# Substitutions in an antibody Fv against a fungal acylphosphatase

The starting design is an antibody Fv modelled against an acylphosphatase from Pezizomycotina. All structures and outcomes here come from prediction, with no laboratory measurement behind them.

Target: MSNLKRIAFTVHGTVQGVGFRAFVQRKASHYGITGYVKNTSDGKVAGEAQGDPDSLKKLTADLNSGPRSAHVVKVETKELQPKEGERSFEA

Starting design: VH: EVKLVESGGGLVAPGGSLKLSCAASGFTFSDSEMSWVRQTPEKRLEWVAYISSDGDNTYYPDTVKGRFTISRDNAKNTLYLQMSSLKSEDTAIYYCIREDDDSAYWGQGTTLTVSS VL: DVLMTQTPLSLPVSLGDQASISCRSSQTFLNSNGKNYVEWYLQKPGQSPKLLIYRTSNRVSGVPDRFSGSGSGTDFTLKISRVEAEDLGVYYCFQIYEMRYTFGGGTKLEIK

Predicted starting complex, target first:
């Protein structure tokens, strides 16, 4: 088990109303990643994800692809300090 | 096995109304986005509606906006398409589609004919 | 609006031939990973369309490796290296952009 890493992410594009949050939650849960995702008031999808670095790399690739109906223009990430005791990925 | 069975097609006069249903099984319906696509007699494929998994977001092309309403009942695993003000141009086979992350699963279709 | 133009409209072949079907989008757009996303469907007689290729070049599980997809910019191609009888039908390309679902007009692959 690698040390836990945490990232903040912001997804730009046609990303709200296209199943993006549910997509992220499914991928994150599959990879064992904890955190959350939400719609922002300015039309983006943002959240935080924590897990081993290989799992986060997979999730980041999924964020850049998006679900079938989305069009992702840009994904921004920033490293954060890991949290203790987080057990789920919330949407 | 993913299974999508459309029903409710038939013959309708211009200006009439009809509601299509799609019974879904073999997957968690409430987690899936759904669409309707139609195929005209000329074999063209045309998208007609999309609905988010919770039902809160719907999208339509201009050709049907205001006349067609997509809806879902997640307790019954059923997708609907309410059609009104039907035109001869709406004559087509209507397919129910489960959106997946990288793919789409199509039903067998139900036929609407709009004719005087 | 995005238009997807397929050529040819009809493609007569002999069994065993190579076949090539073109699809042109009226505009280019890329996801943040630098990739275009076009899908290819086959509709056999009496059936609903079935997905063959997603994300331009990826075969759906169970699709034979004689099918290949490629493309860049606005131009996309489906190739069949050796046509078999089960490959006959109508092929459609497909793209989603900003919740606009756009299908090509179809290419009928048929025996000479």
């Amino acid at each position: 088990m690698s040390n836990l890493k945490r990232i903040a992410f912001t997804v730009h594009g046609t990303v709200q109303g296209v199943g993006f949050r549910a997509f992220v939650q499914r991928k994150a849960s599959h990879y064992g990643i904890t955190g959350y995702v939400k719609n922002t008031s300015d039309g983006k999808v943002a959240g935080e994800a924590q897990g081993d670095p290989d799992s986060l790399k997979k999730l980041t690739a999924d964020l850049n692809s998006g679900p079938r109906s989305a069009h992702v223009v840009k994904v921004e990430t920033k490293e954060l300090q890991p949290k203790e005791g987080e057990r789920s990925f919330e949407a | 096995e993913v299974k999508l069975v459309e029903s409710g097609g038939g013959l309708v006069a211009p200006g009439g109304s009809l509601k299509l249903s799609c019974a879904a099984s073999g997957f968690t319906f409430s987690d899936s986005e759904m669409s309707w696509v139609r195929q005209t007699p000329e074999k063209r494929l045309e998208w007609v509606a999309y609905i988010s998994s919770d039902g809160d977001n719907t999208y339509y092309p201009d050709t049907v906006k205001g006349r067609f309403t997509i809806s879902r009942d997640n307790a019954k695993n059923t997708l609907y398409l309410q059609m009104s003000s039907l035109k001869s141009e709406d004559t087509a086979i209507y397919y129910c589609i489960r959106e997946d992350d990288d793919s789409a699963y199509w039903g067998q279709g139900t036929t609407l004919t709009v004719s005087s | 609006d995005v238009l997807m133009t397929q050529t040819p409209l009809s493609l007569p072949v002999s069994l065993g031939d190579q076949a090539s079907i073109s699809c042109r989008s009226s505009q280019t757009f890329l996801n943040s990973n630098g990739k275009n996303y076009v899908e290819w469907y086959l509709q056999k007689p009496g059936q609903s369309p079935k997905l063959l290729i997603y994300r331009t070049s990826n075969r759906v599980s169970g699709v034979p490796d004689r099918f290949s997809g490629s493309g860049s910019g606005t131009d996309f191609t489906l190739k069949i290296s050796r046509v078999e009888a089960e490959d006959l039908g109508v092929y459609y390309c497909f793209q989603i952009y900003e919740m606009r679902y756009t299908f090509g007009g179809g290419t009928k692959l048929e025996i000479k």

Numbering runs sequentially along each chain. Binder residues are marked heavy or light.

The Fv sits over the target loop containing R68, whose positive side chain forms salt bridges with heavy E99 and light E39 and a hydrogen bond with light Y41. Heavy D101 binds the backbone of that arginine and pairs with target R26. CDR-L1 follows target H71 to K74, CDR-L3 covers target R68, S69 and H71, and CDR-H2 reaches target G17.

Each design is compared with the baseline, the best design so far.

## Light S32A/E98H

Light S32 in CDR-L1 hydrogen-bonds to target N64 and V72, while light E98 in CDR-L3 grazes target T14. With both substitutions, binding is expected to stay level, so the baseline stands. The alanine keeps the backbone bond to V72 but loses those to N64. The histidine bonds to T14 and rests against target H71, so gain and loss may cancel.

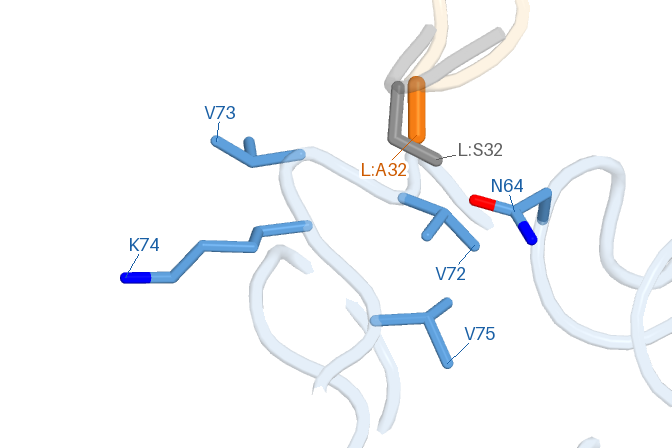
Light S32A beside target N64 and V72 to V75, with the old side chain gray, the new one orange and target residues blue. Only one of the repeated predictions is pictured each time, with dashes for its possible hydrogen bonds; some don't hold up in repeat predictions, and the text doesn't count them.

## Heavy Y50F, light N31A/Y37K

Heavy Y50 in CDR-H2 lies against target S69. In CDR-L1, light N31 and Y37 both skim target S65. The binding prediction improves, and all three substitutions enter the baseline. The phenylalanine and alanine make only slight contact, but the lysine hydrogen-bonds to the backbone of target S65, G66, P67 and A70. An amine on a flexible chain suits a cluster of carbonyl oxygens, a plausible though unisolated source of the gain.

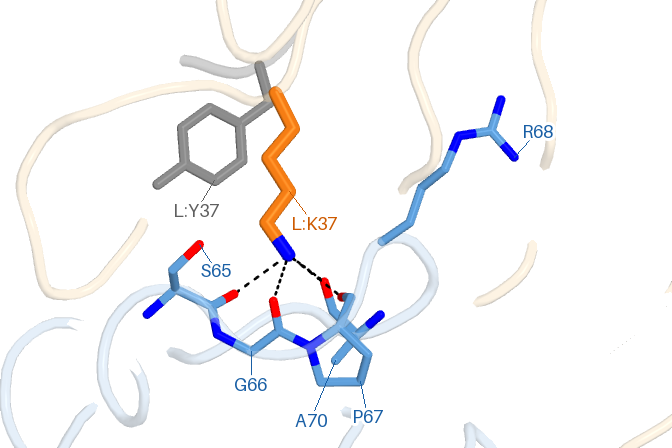
Light Y37K with target S65 to R68 and A70.

## Light F29T/A31N

Light F29 and A31, both in CDR-L1, now only brush target H71. By the model's reckoning this variant is a stronger binder, and it becomes the baseline. The restored asparagine bonds to the backbone of target V72, and light N33 settles against target N64, although some contacts elsewhere lapse. The amide may help anchor the loop, while the threonine remains peripheral.

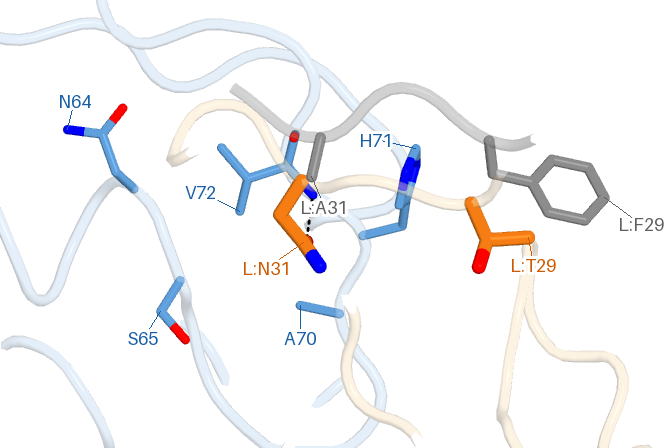
Light A31N and F29T with target N64, S65 and A70 to V72.

## Light K37R/Y101R

Light K37 binds the target loop's backbone, and light Y101 in CDR-L3 sits at the margin of target R68 and S69. After these substitutions, the Fv is predicted to hold more loosely than the baseline. Light R37 bonds to target S65 and G66 but misses P67 and A70. Light R101 bonds to S69 yet brings positive charge close to R68, where repulsion is likely.

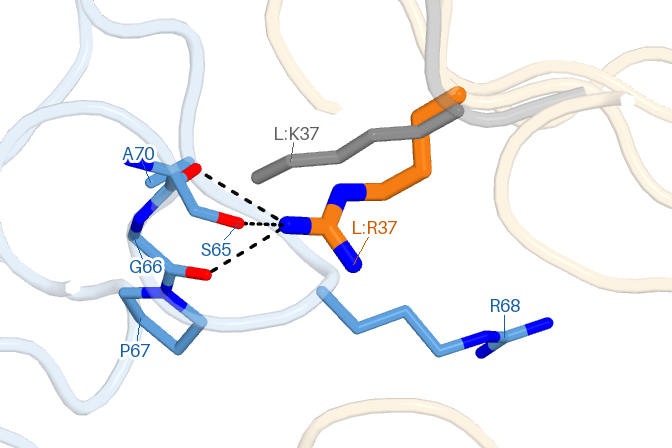
Light K37R with target S65 to R68 and A70.

## Heavy Y59V, light I96V

Heavy Y59 in CDR-H2 lightly touches target Q16 and G17, and light I96 in CDR-L3 presses against target R68 and S69. Binding is expected to decrease, and the pair is dropped. Heavy V59 makes no lasting contact, and light V96 keeps only S69. Both smaller side chains probably leave target surface uncovered.

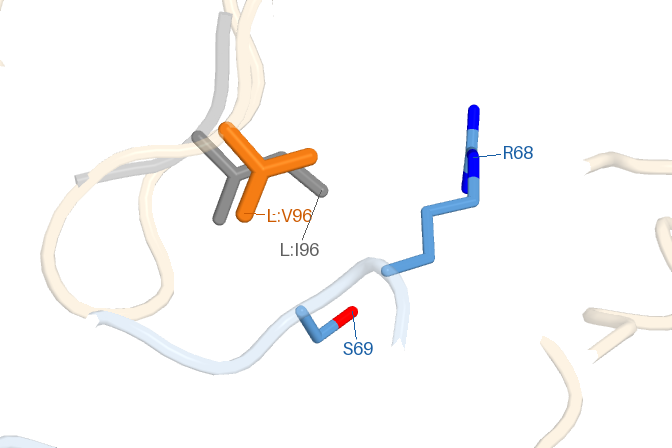
Light I96V with target R68 and S69.

## Heavy D100M, light N33D

Heavy D100 in CDR-H3 hardly meets target R68, and light N33 in CDR-L1 rests on target N64. The prediction is essentially unchanged, so the baseline remains. The methionine is as peripheral as the acid it replaces, and light D33 touches target N64 and S65. Neither charge change seems to create or break an important pairing.

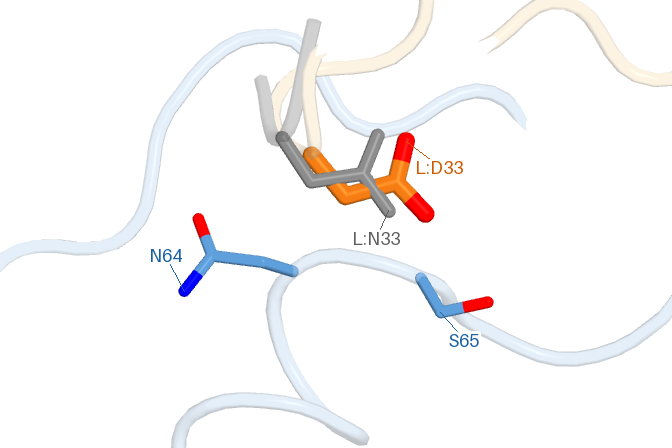
Light N33D with target N64 and S65.

## Heavy S103A, light L30M/I96P

Heavy S103 in CDR-H3 grazes target R68, light L30 in CDR-L1 bonds to target H71 through its backbone, and light I96 covers target R68 and S69. The model rates this variant a weaker binder than the baseline. The methionine preserves the backbone bond, but the alanine loses touch and the proline gives up S69. Proline also restricts the backbone, which may disturb CDR-L3.

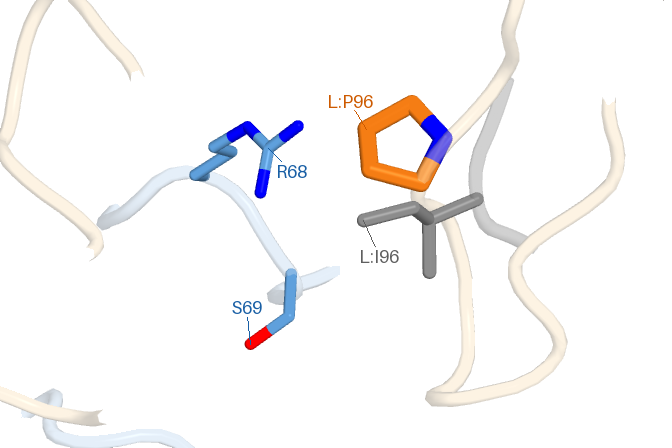
Light I96P with target R68 and S69.

## Heavy Y59P, light K37R/F94W

Heavy Y59 borders target Q16 and G17, light K37 binds the loop backbone, and light F94 in CDR-L3 lies against target R68. The modelled hold is far looser than the baseline's. The proline makes no stable contact, light R37 again misses target P67 and A70, and the tryptophan scarcely reaches R68. The larger ring may fit poorly, though any of the three could account for the large drop.

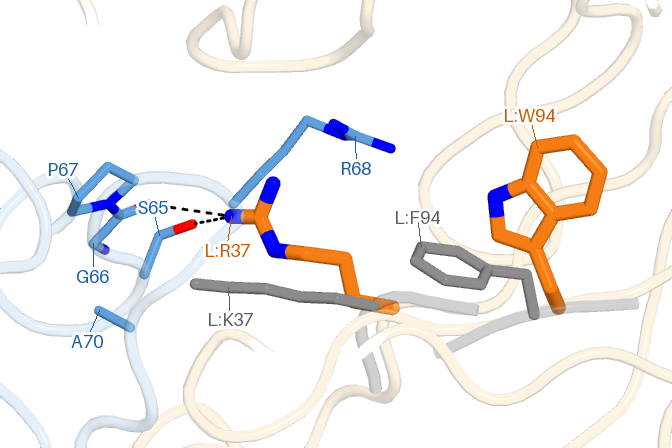
Light K37R and F94W with target S65 to R68 and A70.

## Heavy S103N, light Y97L

Heavy S103 is at the fringe of target R68, while light Y97 in CDR-L3 leans on target H71. Binding is expected to fall below the baseline. Neither replacement keeps a steady contact, and heavy D101 loses its backbone bond to R68. A flat aromatic ring probably suits the histidine better than a branched leucine does.

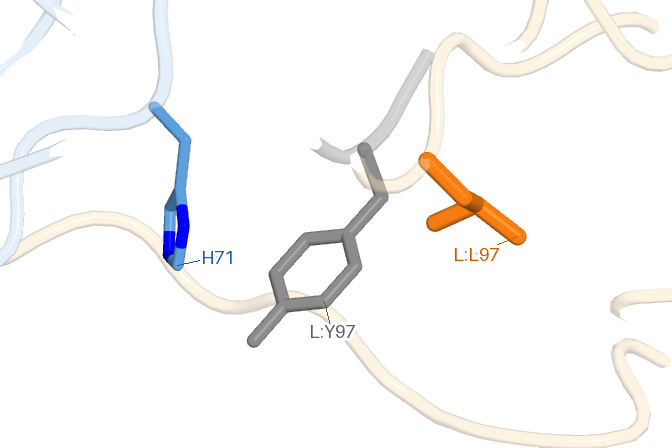
Light Y97L with target H71.

## Light T29F/M99L

Light T29 just touches target H71, and light M99 in CDR-L3 spans target V18 and S69. Predicted binding weakens, leaving the baseline in place. The phenylalanine adds no contact, the leucine retains only V18, and light N33 leaves target N64. Methionine's longer, unbranched chain may be what bridges the two target loops.

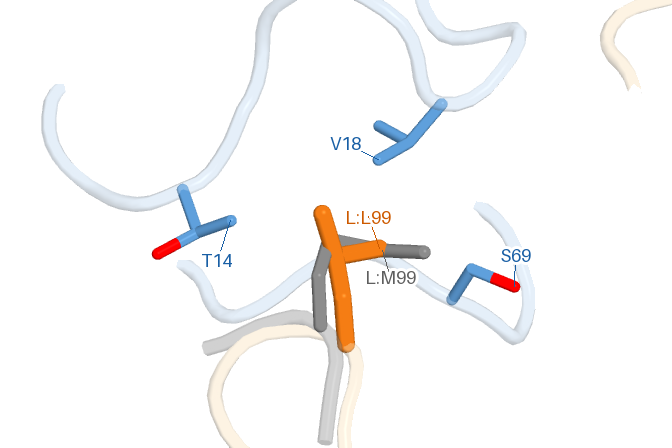
Light M99L with target T14, V18 and S69.

## Light L30F/Y97T

Light L30 and Y97 both meet target H71, through backbone and side-chain contact respectively. The model judges this variant weaker than the baseline. The phenylalanine keeps the backbone bond, but the threonine falls out of contact. Together with light Y97L, this suggests that the ring matters, although neither substitution is tested alone.

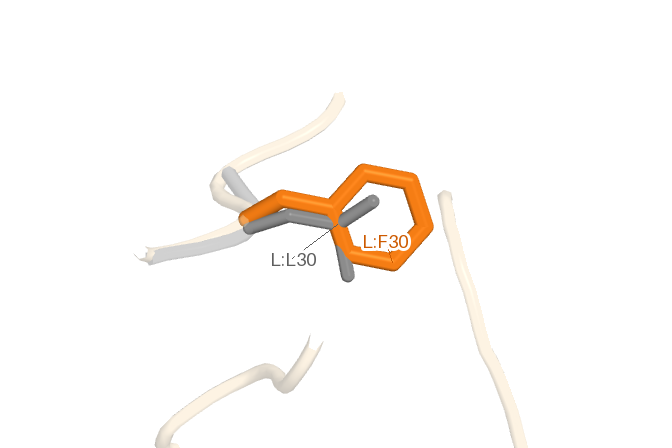
Light L30F, with no target residue near enough to be drawn.

## Heavy E33D/S52T, light E39D

Heavy E33 in CDR-H1 skims target V18 and G19, heavy S52 in CDR-H2 skims target G17, and light E39 in CDR-L1 pairs with target R68. The Fv is predicted to grip less tightly than the baseline. Heavy D33 stays marginal, the threonine gains V18, and light D39 keeps the salt bridge. However, R68 loses its contact with light F94 and its backbone bond to heavy D101. The shorter light-chain acid may pull the arginine out of position.

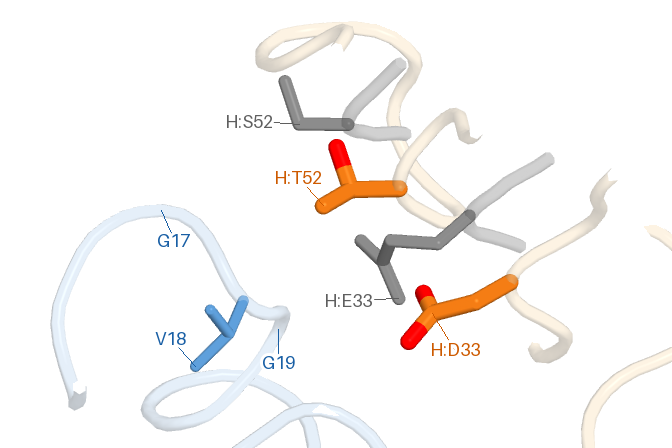
Heavy E33D and S52T with target G17 to G19.

## Heavy E99S, light L30N

Heavy E99 in CDR-H3 forms a salt bridge with target R68, and the backbone of light L30 binds target H71. Binding is expected to decline from the baseline. The asparagine keeps the backbone bond, but the serine offers R68 only a neutral hydrogen bond. The same light F94 and heavy D101 contacts lapse, suggesting that the glutamate both balances and positions the arginine.

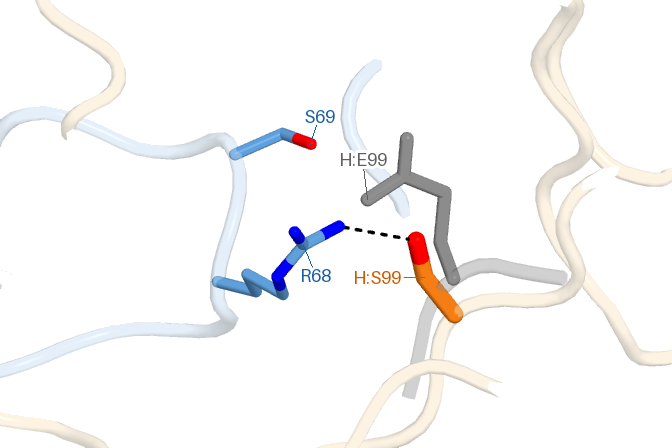
Heavy E99S with target R68 and S69.

## Heavy S103F, light E98H

Heavy S103 and light E98 make only glancing contact with target R68 and T14, respectively. Predicted binding improves, and both substitutions join the baseline. The histidine bonds to T14 and fits against both it and target H71, this time with light S32 intact. The phenylalanine remains marginal to R68, so the histidine offers the clearer explanation, but credit belongs to the pair.

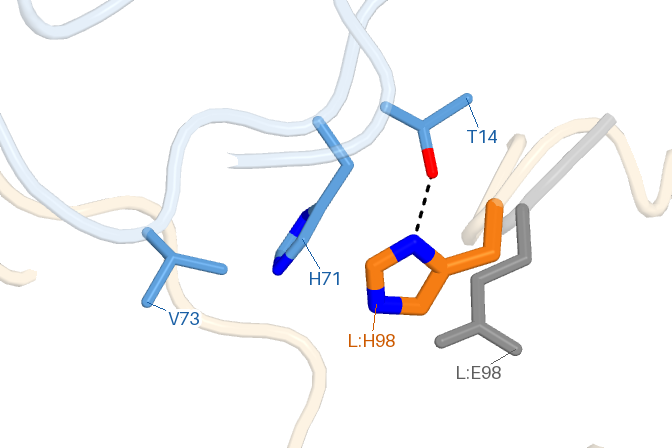
Light E98H with target T14, H71 and V73.

## Heavy N57D, light T29V/L30I

Heavy N57 in CDR-H2 rests on target G17, light T29 brushes target H71, and light L30 bonds to it through the backbone. By the model's reckoning this variant binds far more weakly than the baseline. All these contacts persist, so they do not explain the large loss. The added charge or altered branching may carry a hidden cost.

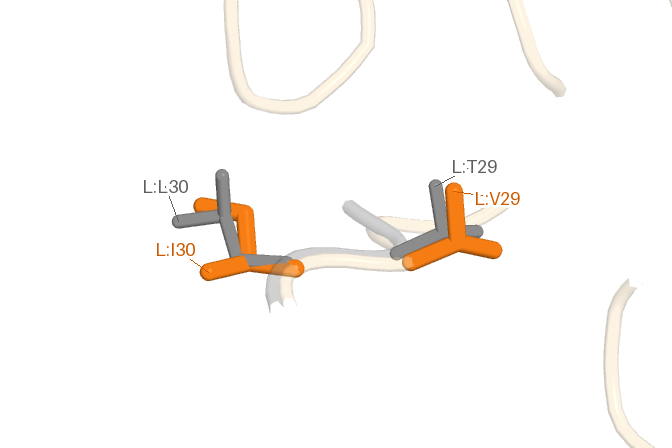
Light L30I and T29V, with no target residue within drawing range.

## Heavy E99Q/D100Q/A104Y

In CDR-H3, heavy E99 pairs with target R68, heavy D100 grazes it and heavy A104 sits against it. The predicted hold is much looser than the baseline's. Heavy Q99 and Y104 both hydrogen-bond to R68, and heavy Q100 reaches target R26. Yet the salt bridge from position 99 is gone, along with heavy D101's backbone bond. Neutral bonds seem a poor exchange for charge pairing, and the tyrosine may crowd the site.

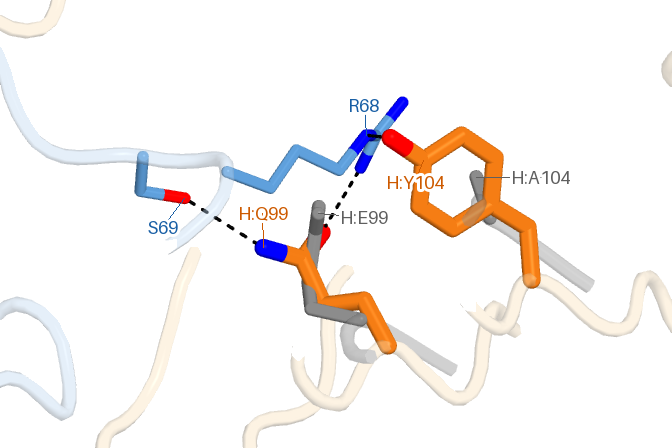
Heavy E99Q and A104Y with target R68 and S69.

## Heavy S52T/F103S

Heavy S52 and F103 lie at the edges of target G17 and R68, respectively. Binding is expected to decrease, and the baseline is kept. Both replacements touch the target only lightly, while heavy E33 loses target V18 and heavy D101 loses its backbone bond to R68. The phenylalanine may support CDR-H3 indirectly, or the threonine, present in an earlier weakened design too, may be unfavorable.

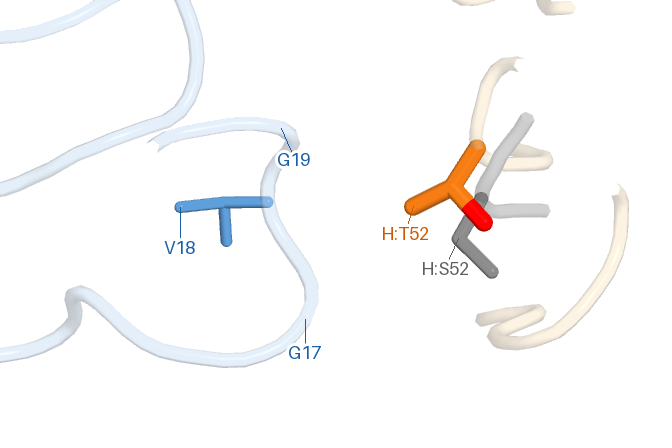
Heavy S52T with target G17 to G19.

## The resulting design

The best design carries heavy Y50F/S103F and light F29T/Y37K/E98H. It is predicted to bind far better than the starting design, with a confidently modelled interface.

Final design: VH: EVKLVESGGGLVAPGGSLKLSCAASGFTFSDSEMSWVRQTPEKRLEWVAFISSDGDNTYYPDTVKGRFTISRDNAKNTLYLQMSSLKSEDTAIYYCIREDDDFAYWGQGTTLTVSS VL: DVLMTQTPLSLPVSLGDQASISCRSSQTTLNSNGKNKVEWYLQKPGQSPKLLIYRTSNRVSGVPDRFSGSGSGTDFTLKISRVEAEDLGVYYCFQIYHMRYTFGGGTKLEIK

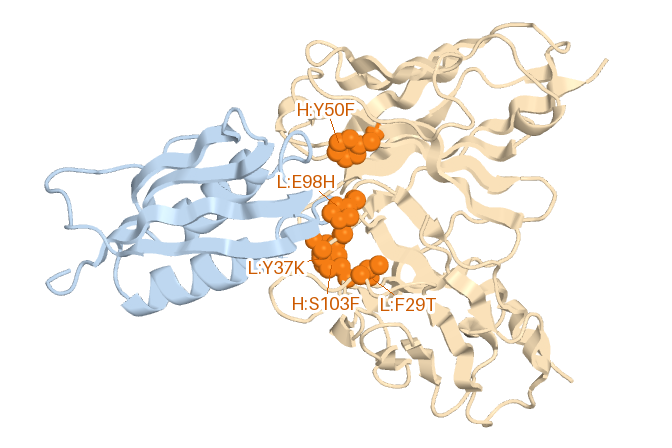
The final complex, with the target pale blue, the binder pale orange and side chains that differ from the start as orange spheres.

## What the predictions favor

Target R68 is the centre of the interface. The predictions favor glutamates at heavy 99 and light 39 to pair with it, supported by light Y41, F94 and I96. Heavy D101 ties its backbone down while engaging target R26.

Around this centre, they favor lysine at light 37 for the loop's carbonyls, and asparagine at light 31 beside S32 for the backbone of target V72. Target H71 is best met by the rings of light Y97 and H98, the latter also bonding to target T14. Light M99 bridges target V18 and S69, while heavy N57 and Y59 cover target G17 and Q16. Heavy F50, heavy F103 and light T29 accompany predicted gains, though their individual roles are uncertain.

The predictions argue against neutralizing heavy E99, adding positive charge beside target R68, replacing light K37 with arginine, shrinking light I96 or Y97, and putting proline at the tested contact positions. Because substitutions come in groups, these preferences remain inferences, firmest where different designs agree.